The starting design is a nanobody that sits against bacterial thioredoxin 1, using all three CDR loops and part of its framework.

Target: MSYTSRYTPETLSRDELDQSTGPKVIEFGTNWCGICQGAQADIKAAMDNHPDVPHVKVEDGKGRRLGRTFGVKLWPTLIFLKDSKEIARVVRPEGSSDIEDALLKIH

Starting binder: EVQLLESGGGEVQPGGSLRLSCAASGFTFSSSYMSWYRQAPGKQREWVSTISRRGYTYYAESVKGRFTISRDNAKNTLYLQMSSLRAEDTAVYYCAKDSEDAEGNFSLEYAYWGQGTLVTVKP

In silico complex, binder last:
């Protein structure tokens, strides 16, 4: 599946994520956020090295619930899950190495 | 109170260069992400470039290779060096501080903006 920089409204509830298995990355941000836009190349580089890890990009902001359930305060925030448990998070990445490190933790 | 004051705009020939400055006060400049945005007549404001608190830089594809963002934390000043300017770069350029001090979400409602400085690239 090719990489997309676009965030879309949530289609999953927190309860559905709490029942998921395996590795997963949930990325919160907005399409208008400059820091989000600037980080996409680094996020893409890291995720391209792990094509078997699902990556969901969720639009956050007023009226959005899912980010609230994870306590997201800043954009972009990447949440790294393994079998429904948050193992790591990366807030406002600078380069791809922090993202790579977090991906290795959810193998 | 956050204050951002842009300067350095003006008229320039195609292919020319300008350096924009943004004097910042009212917050800990060295701890903030800083950005440049621009707005051309009749268009929505668009992101141009961002620099992190540690100096890591990001650029919109349309300006990559032509614009350089930088910061001087000792002077609380953000810069945008523009070169190889084109007609489509004509816009009001805005300095922006991230929204870290508000609800923690970056959005247009919580970003702090300067008044802008006009850059006109002559036809």
């Amino acid at each position: 599946m090719s990489y997309t920089s676009r965030y879309t409204p949530e289609t999953l509830s927190r309860d559905e994520l709490d029942q998921s298995t395996g590795p997963k990355v949930i990325e919160f941000g907005t399409n208008w956020c400059g820091i989000c836009q600037g980080a996409q190349a680094d996020i893409k580089a890291a995720m391209d090295n792990h094509p078997d890890v699902p990556h969901v990009k969720v639009e956050d902001g007023k009226g959005r619930r899912l980010g609230r359930t994870f306590g997201v305060k800043l954009w972009p925030t990447l949440i790294f899950l393994k079998d429904s448990k948050e193992i790591a998070r990366v807030v406002r990445p600078e380069g791809s190495s922090d993202i790579e490190d977090a991906l290795l933790k959810i193998h | 109170e956050v204050q951002l004051l842009e300067s350095g705009g003006g008229e320039v020939q195609p292919g020319g260069s300008l350096r924009l400055s943004c004097a910042a006060s009212g917050f800990t400049f060295s701890s903030s992400y800083m950005s440049w945005y621009r707005q051309a007549p009749g268009k929505q404001r668009e992101w141009v470039s961002t620099i992190s608190r540690r100096g890591y830089t990001y650029y919109a594809e349309s300006v990559k290779g032509r614009f350089t963002i930088s910061r001087d934390n000792a002077k609380n000043t953000l810069y945008l060096q523009m070169s190889s300017l084109r007609a489509e770069d004509t816009a009001v350029y805005y300095c922006a501080k991230d929204s870290e001090d508000a609800e923690g979400n970056f959005s247009l409602e919580y970003a702090y903006w300067g008044q802008g400085t006009l850059v006109t690239v002559k036809p």

Numbering is sequential along each chain. Binder Y33 rests on target I35 and R92, while framework W47 and CDR2's Y58 cover the target helix around G38. Binder S52, R54 and Y56 gather at target E94, and CDR3 meets target L74, W75 and R92. All structures and outcomes here are computed predictions, not measurements. Each mutant edits the incumbent, the best binder so far.

The first mutant has T to P at position 57 and G to L at position 104. T57 has no stable contact, and G104 grazes target K73 and L74. The complex is predicted to be tighter, so this becomes the incumbent. Neither new residue holds the target, but the pose shifts and binder A102 meets target K73, suggesting an indirect benefit.

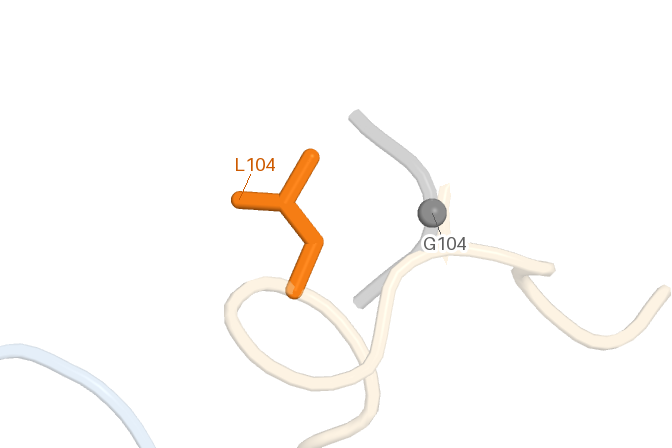
G to L at position 104, with old side chain gray and new orange; target residues, blue elsewhere, are too distant to draw. Dashes in these pictures mark polar contacts in a single prediction; the text goes by what most predictions agree on, which may be fewer bonds.

Next come S to K at position 52 and S to I at position 99. S52 hydrogen-bonds to target E94, and S99 brushes L74 and R92. With these applied, predicted binding is sharply reduced. K52 pairs with target E94 and I99 lies against W32 and W75, yet binder Y33 and W47 lose packing. The larger side chains may push the binder out of place.

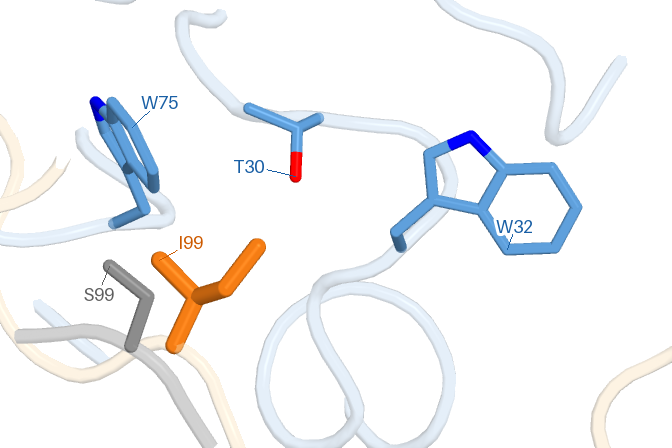
S to I at position 99, with target T30, W32 and W75.

Consider P to T at position 57, D to N at position 101 and A to S at position 102. P57 has no lasting contact, D101 grazes target K73, and A102 holds K73 by packing and a backbone hydrogen bond. The combination hurts modelled binding. S102 only skims K73, and binder T50 and Y58 leave target I35, so a shifted pose may be responsible.

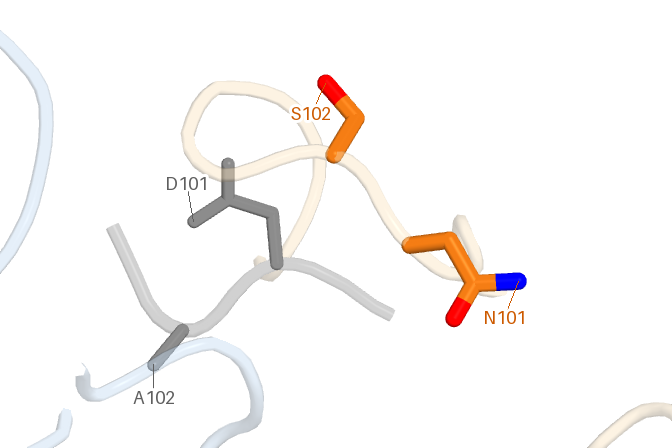
A to S at position 102 and D to N at position 101.

Another mutant pairs D to N at position 98 with E to D at position 103. D98 forms a salt bridge with target R92, while E103 has no regular partner. Against the incumbent, it loses on predicted affinity. Neutral N98 gives up the bridge and D103 only brushes target K73, plausibly leaving R92's charge less well balanced.

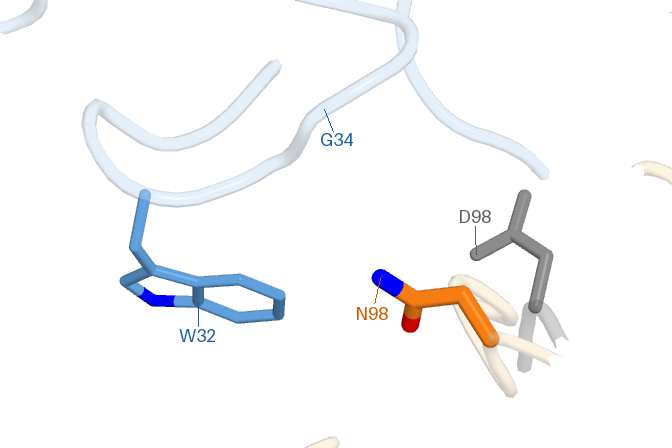
D to N at position 98, with target W32 and G34.

Y to N at position 56 comes with E to I at position 100 and A to Y at position 102. Y56 engages target D42, E94 and G95, E100 skims K73 and L74, and A102 holds K73. The complex is expected to be far looser. No reliable pose emerges, so contacts cannot explain why.

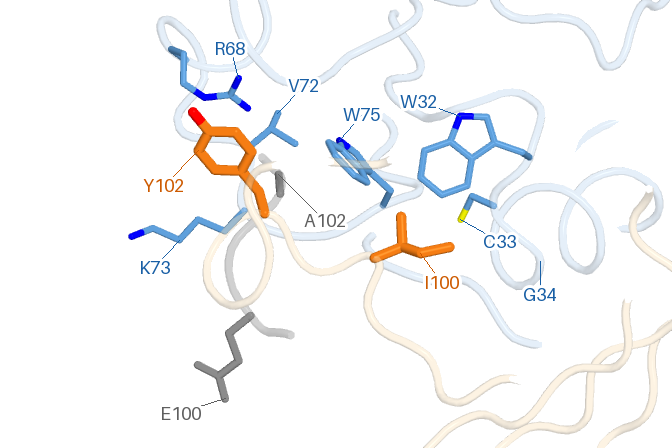
A to Y at position 102 and E to I at position 100, with target W32, R68, K73 and W75.

Within CDR3 come D to E at position 101, A to S at position 102 and E to D at position 103. D101 grazes target K73, A102 holds it, and E103 is unengaged. With these applied, computed binding is enhanced, and all three are carried forward. D103 now hydrogen-bonds to the backbone of target K73 and W75, lies against L74 and W75, and forms a salt bridge with R92. Binder L104 settles against target G61 and R68, and S99 gains a backbone hydrogen bond to R92. S102 and D103 each appeared in a losing mutant, so their value probably depends on the surrounding sequence.

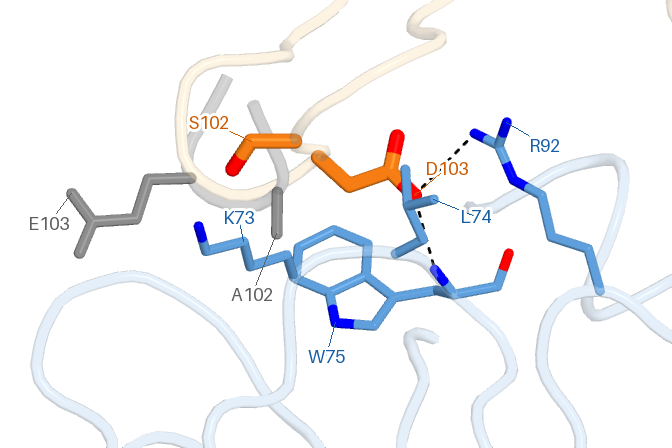
E to D at position 103 and A to S at position 102, with target K73, L74, W75 and R92.

Take E to D at position 101, D to E at position 103 and L to G at position 104. E101 skims target K73 and L74, D103 grips K73 through W75 and R92, and L104 covers G61, R68 and W75. The edits hurt predicted binding. E103 pairs with target R68 instead, while D101 and G104 hold nothing. Glutamate may be too long for aspartate's niche, and glycine has no side chain to bury.

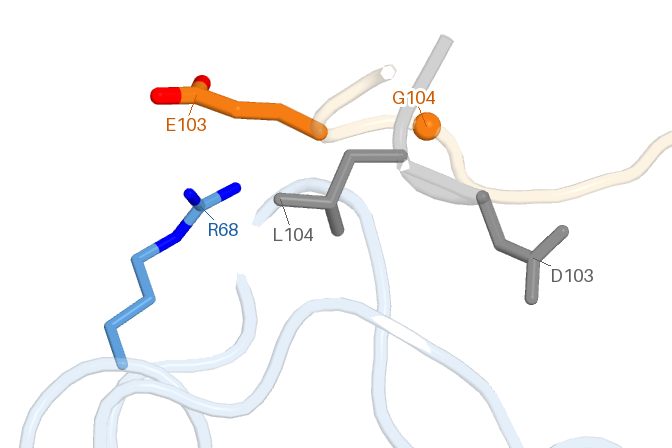
D to E at position 103 and L to G at position 104, with target R68.

The next edits are E to G at position 100 and N to G at position 105. E100 brushes target L74 and R92, and N105 hydrogen-bonds to K62. Against the incumbent, this mutant loses heavily on modelled affinity. The K62 bond goes, and unedited binder S99 and D103 lose contacts too. The glycines may make the loop too flexible.

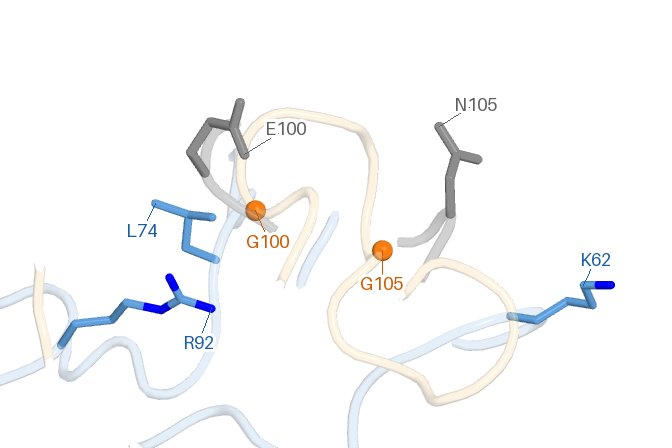
E to G at position 100 and N to G at position 105, with target K62, L74 and R92.

D to E at position 103 and L to G at position 104 now appear with E101 retained, replacing the residues on and around target W75. The complex is predicted to be looser. Neither replacement makes stable contact, though binder N105 reaches target W75 and R92. This pair is thus costly even without the edit at 101, probably because N105 is only a partial substitute.

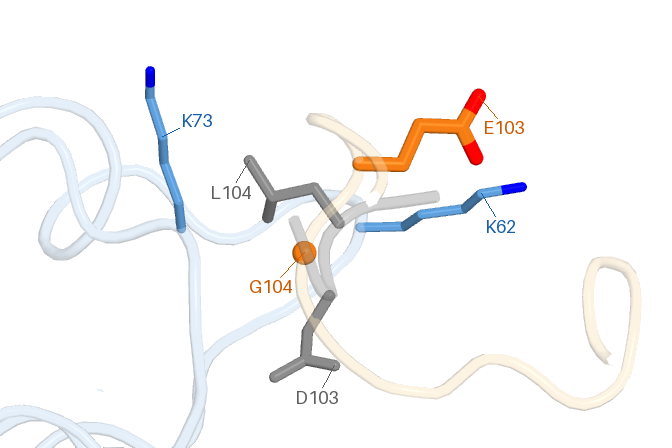
D to E at position 103 and L to G at position 104, with target K62 and K73.

S to P at position 102 accompanies L to S at position 104. S102 grazes target K73 and L74, and L104 rests on G61, R68 and W75. With both applied, expected binding is reduced. Neither new residue engages, and binder D103 loses contacts with target K73 and L74. Proline may distort the loop, or serine may be too small and polar to replace leucine.

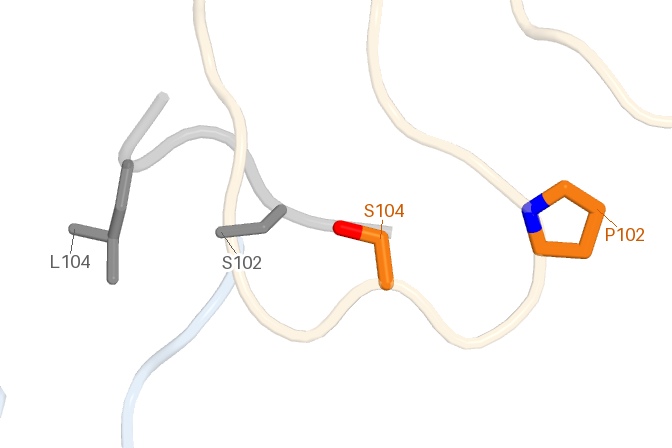
L to S at position 104 and S to P at position 102.

Now consider S to R at position 99, L to I at position 104 and F to Y at position 106. S99 bonds to target R92, L104 covers G61, R68 and W75, and F106 leans on W32. The set hurts computed binding. R99 and I104 find no firm partner, Y106 lies against target G61, and binder D103 loses backbone bonds. Arginine may be repelled by target R92, or isoleucine's branching may alter the turn.

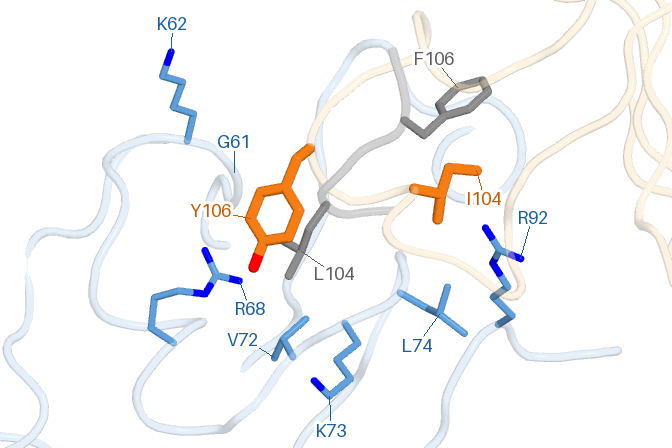
L to I at position 104 and F to Y at position 106, with target G61, K62, R68 and K73.

S to R at position 52 joins D to I at position 103. S52 bonds to target E94, and D103 links K73 through W75 with R92. Against the incumbent, the mutant loses by a wide margin on predicted affinity. Its pose is too uncertain to read, though crowding at 52 and the lost charge at 103 are both plausible causes.

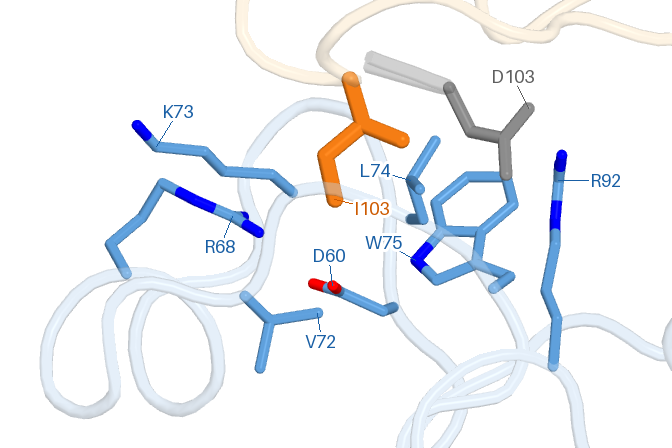
D to I at position 103, with target K73, L74, W75 and R92.

D to W at position 103 and L to D at position 104 replace the pair that contacts target W75 and its neighbours. The modelled complex is looser. W103 lies against target R68, K73 and W75 and bonds to the V72 backbone, while D104 is unengaged. The aromatic packing apparently cannot repay the loss of the R92 salt bridge and leucine's contacts.

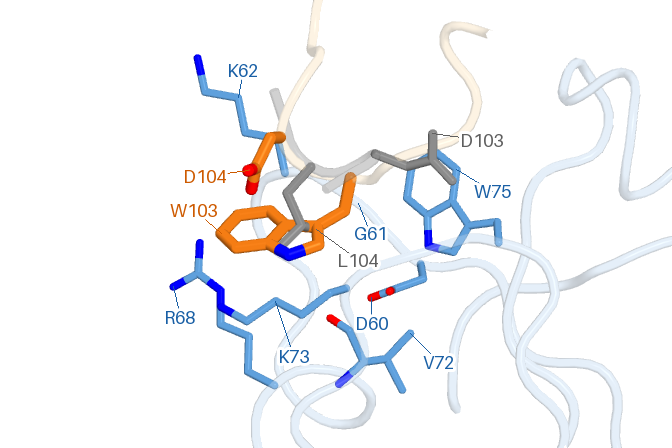
D to W at position 103 and L to D at position 104, with target R68, V72, K73 and W75.

Next are Y to H at position 56, Y to W at position 58 and N to F at position 105. Y56 hydrogen-bonds to target D42 and G95, Y58 to the backbone of R92 and P93, and N105 to K62. With these applied, predicted binding is greatly reduced. H56 and W58 still pack, but all those bonds vanish and binder D103 slips. Rings alone seem insufficient without well-placed polar groups.

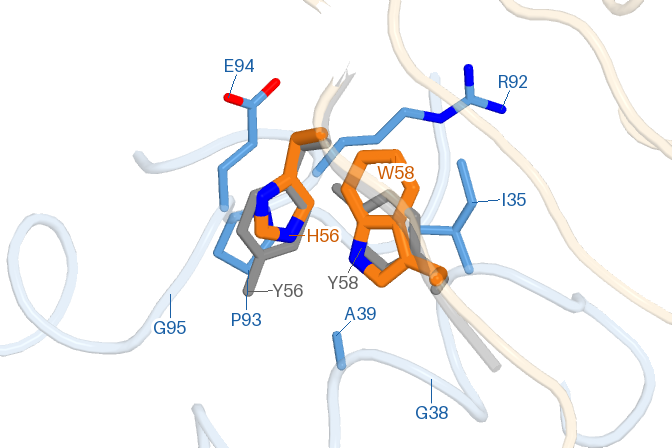
Y to W at position 58 and Y to H at position 56, with target I35, G38 and R92 through G95.

Take Y to P at position 33, Y to S at position 59 and D to W at position 103. Y33 rests on target I35 and R92, Y59 skims G38, and D103 grips K73 through W75 and R92. The edits badly hurt expected binding. In a shifted pose, P33 keeps only target I35, S59 is unengaged and W103 merely grazes K73. Weakened support around target R92 may contribute.

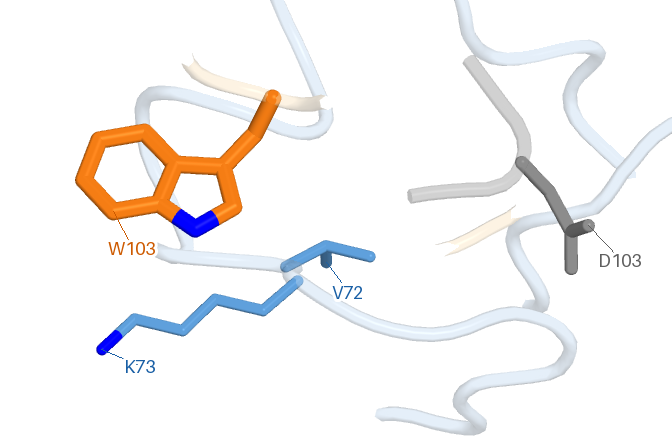
D to W at position 103, with target V72 and K73.

Y to R at position 56 comes with N to D at position 105 and S to E at position 107. Y56 engages target D42, E94 and G95, N105 bonds to K62, and S107 has no stable partner. Against the incumbent, this mutant loses heavily on computed affinity. The new charges at 56 and 105 look complementary to the target, but without a dependable pose the loss is unexplained.

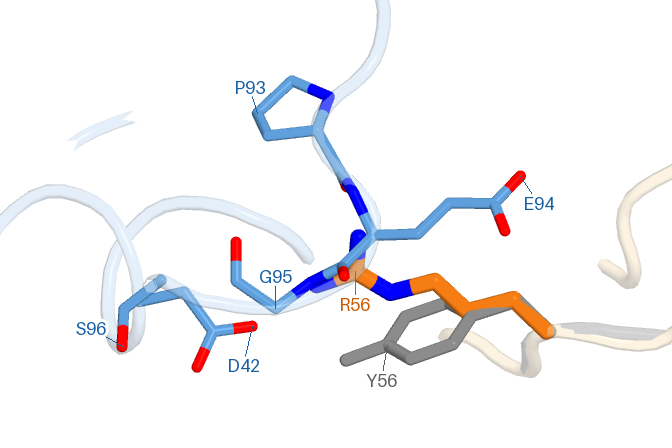
Y to R at position 56, with target D42 and P93 through S96.

Y to D at position 33 joins R to K at position 54 and Y to W at position 58. Y33 covers target I35 and R92, R54 pairs with E94, and Y58 bonds to the backbone of R92 and P93. The complex is predicted to be much looser. D33 forms a salt bridge with target R92 but leaves I35, K54 releases E94, and W58 keeps packing and the P93 bond but loses the R92 bond. The new charge pair probably cannot offset these losses.

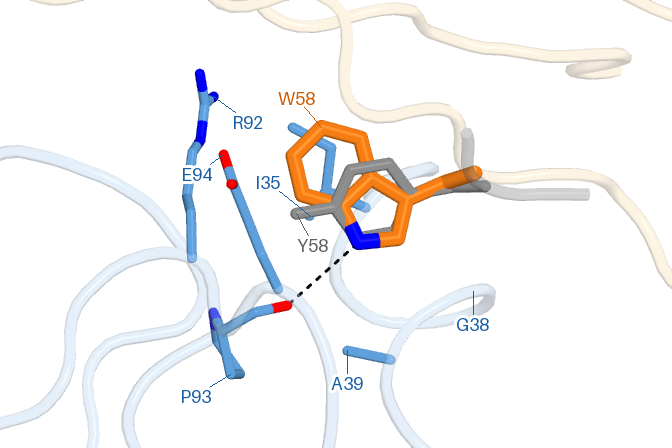
Y to W at position 58, with target I35, G38, A39 and R92 through E94.

The best design overall is the sixth mutant, which differs from the start by P57, E101, S102, D103 and L104. It is predicted to bind far better than the start, with a confidently modelled interface.

Final binder: EVQLLESGGGEVQPGGSLRLSCAASGFTFSSSYMSWYRQAPGKQREWVSTISRRGYPYYAESVKGRFTISRDNAKNTLYLQMSSLRAEDTAVYYCAKDSEESDLNFSLEYAYWGQGTLVTVKP

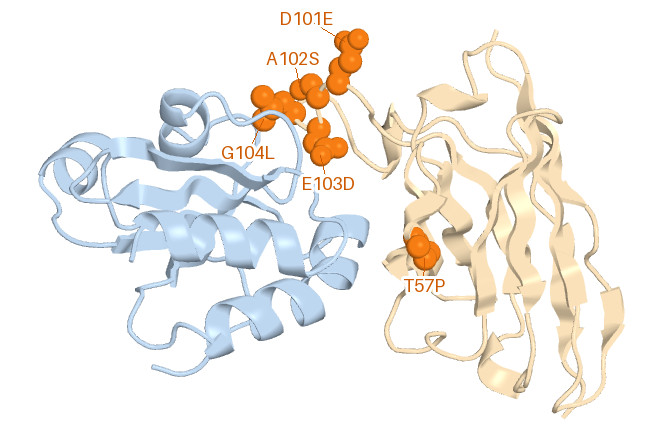
The final complex, with the target pale blue, the binder pale orange and changed side chains as orange spheres.

The predictions favor a binder that holds two neighbouring patches. On the target helix from G34 to D42 and the loop from R92 to G95, they favor aromatic binder residues at 33, 47, 56 and 58, with tyrosines at 56 and 58 supplying both packing and hydrogen bonds. Binder S52, small and polar, and R54, long and positive, serve target E94.

Around target W75, they favor a short acid at binder position 103 that reaches both the target backbone and R92, followed by leucine at 104 against G61, R68 and W75. Binder S99, N105 and F106 support this loop at target R92, K62 and W32 respectively.

The predictions disfavor mutants that put long basic residues at 52, replace the interface tyrosines, add glycines to CDR3 or disturb D103 and L104, even conservatively. Because the edits come in groups, these preferences are firmer for combinations than for any single residue.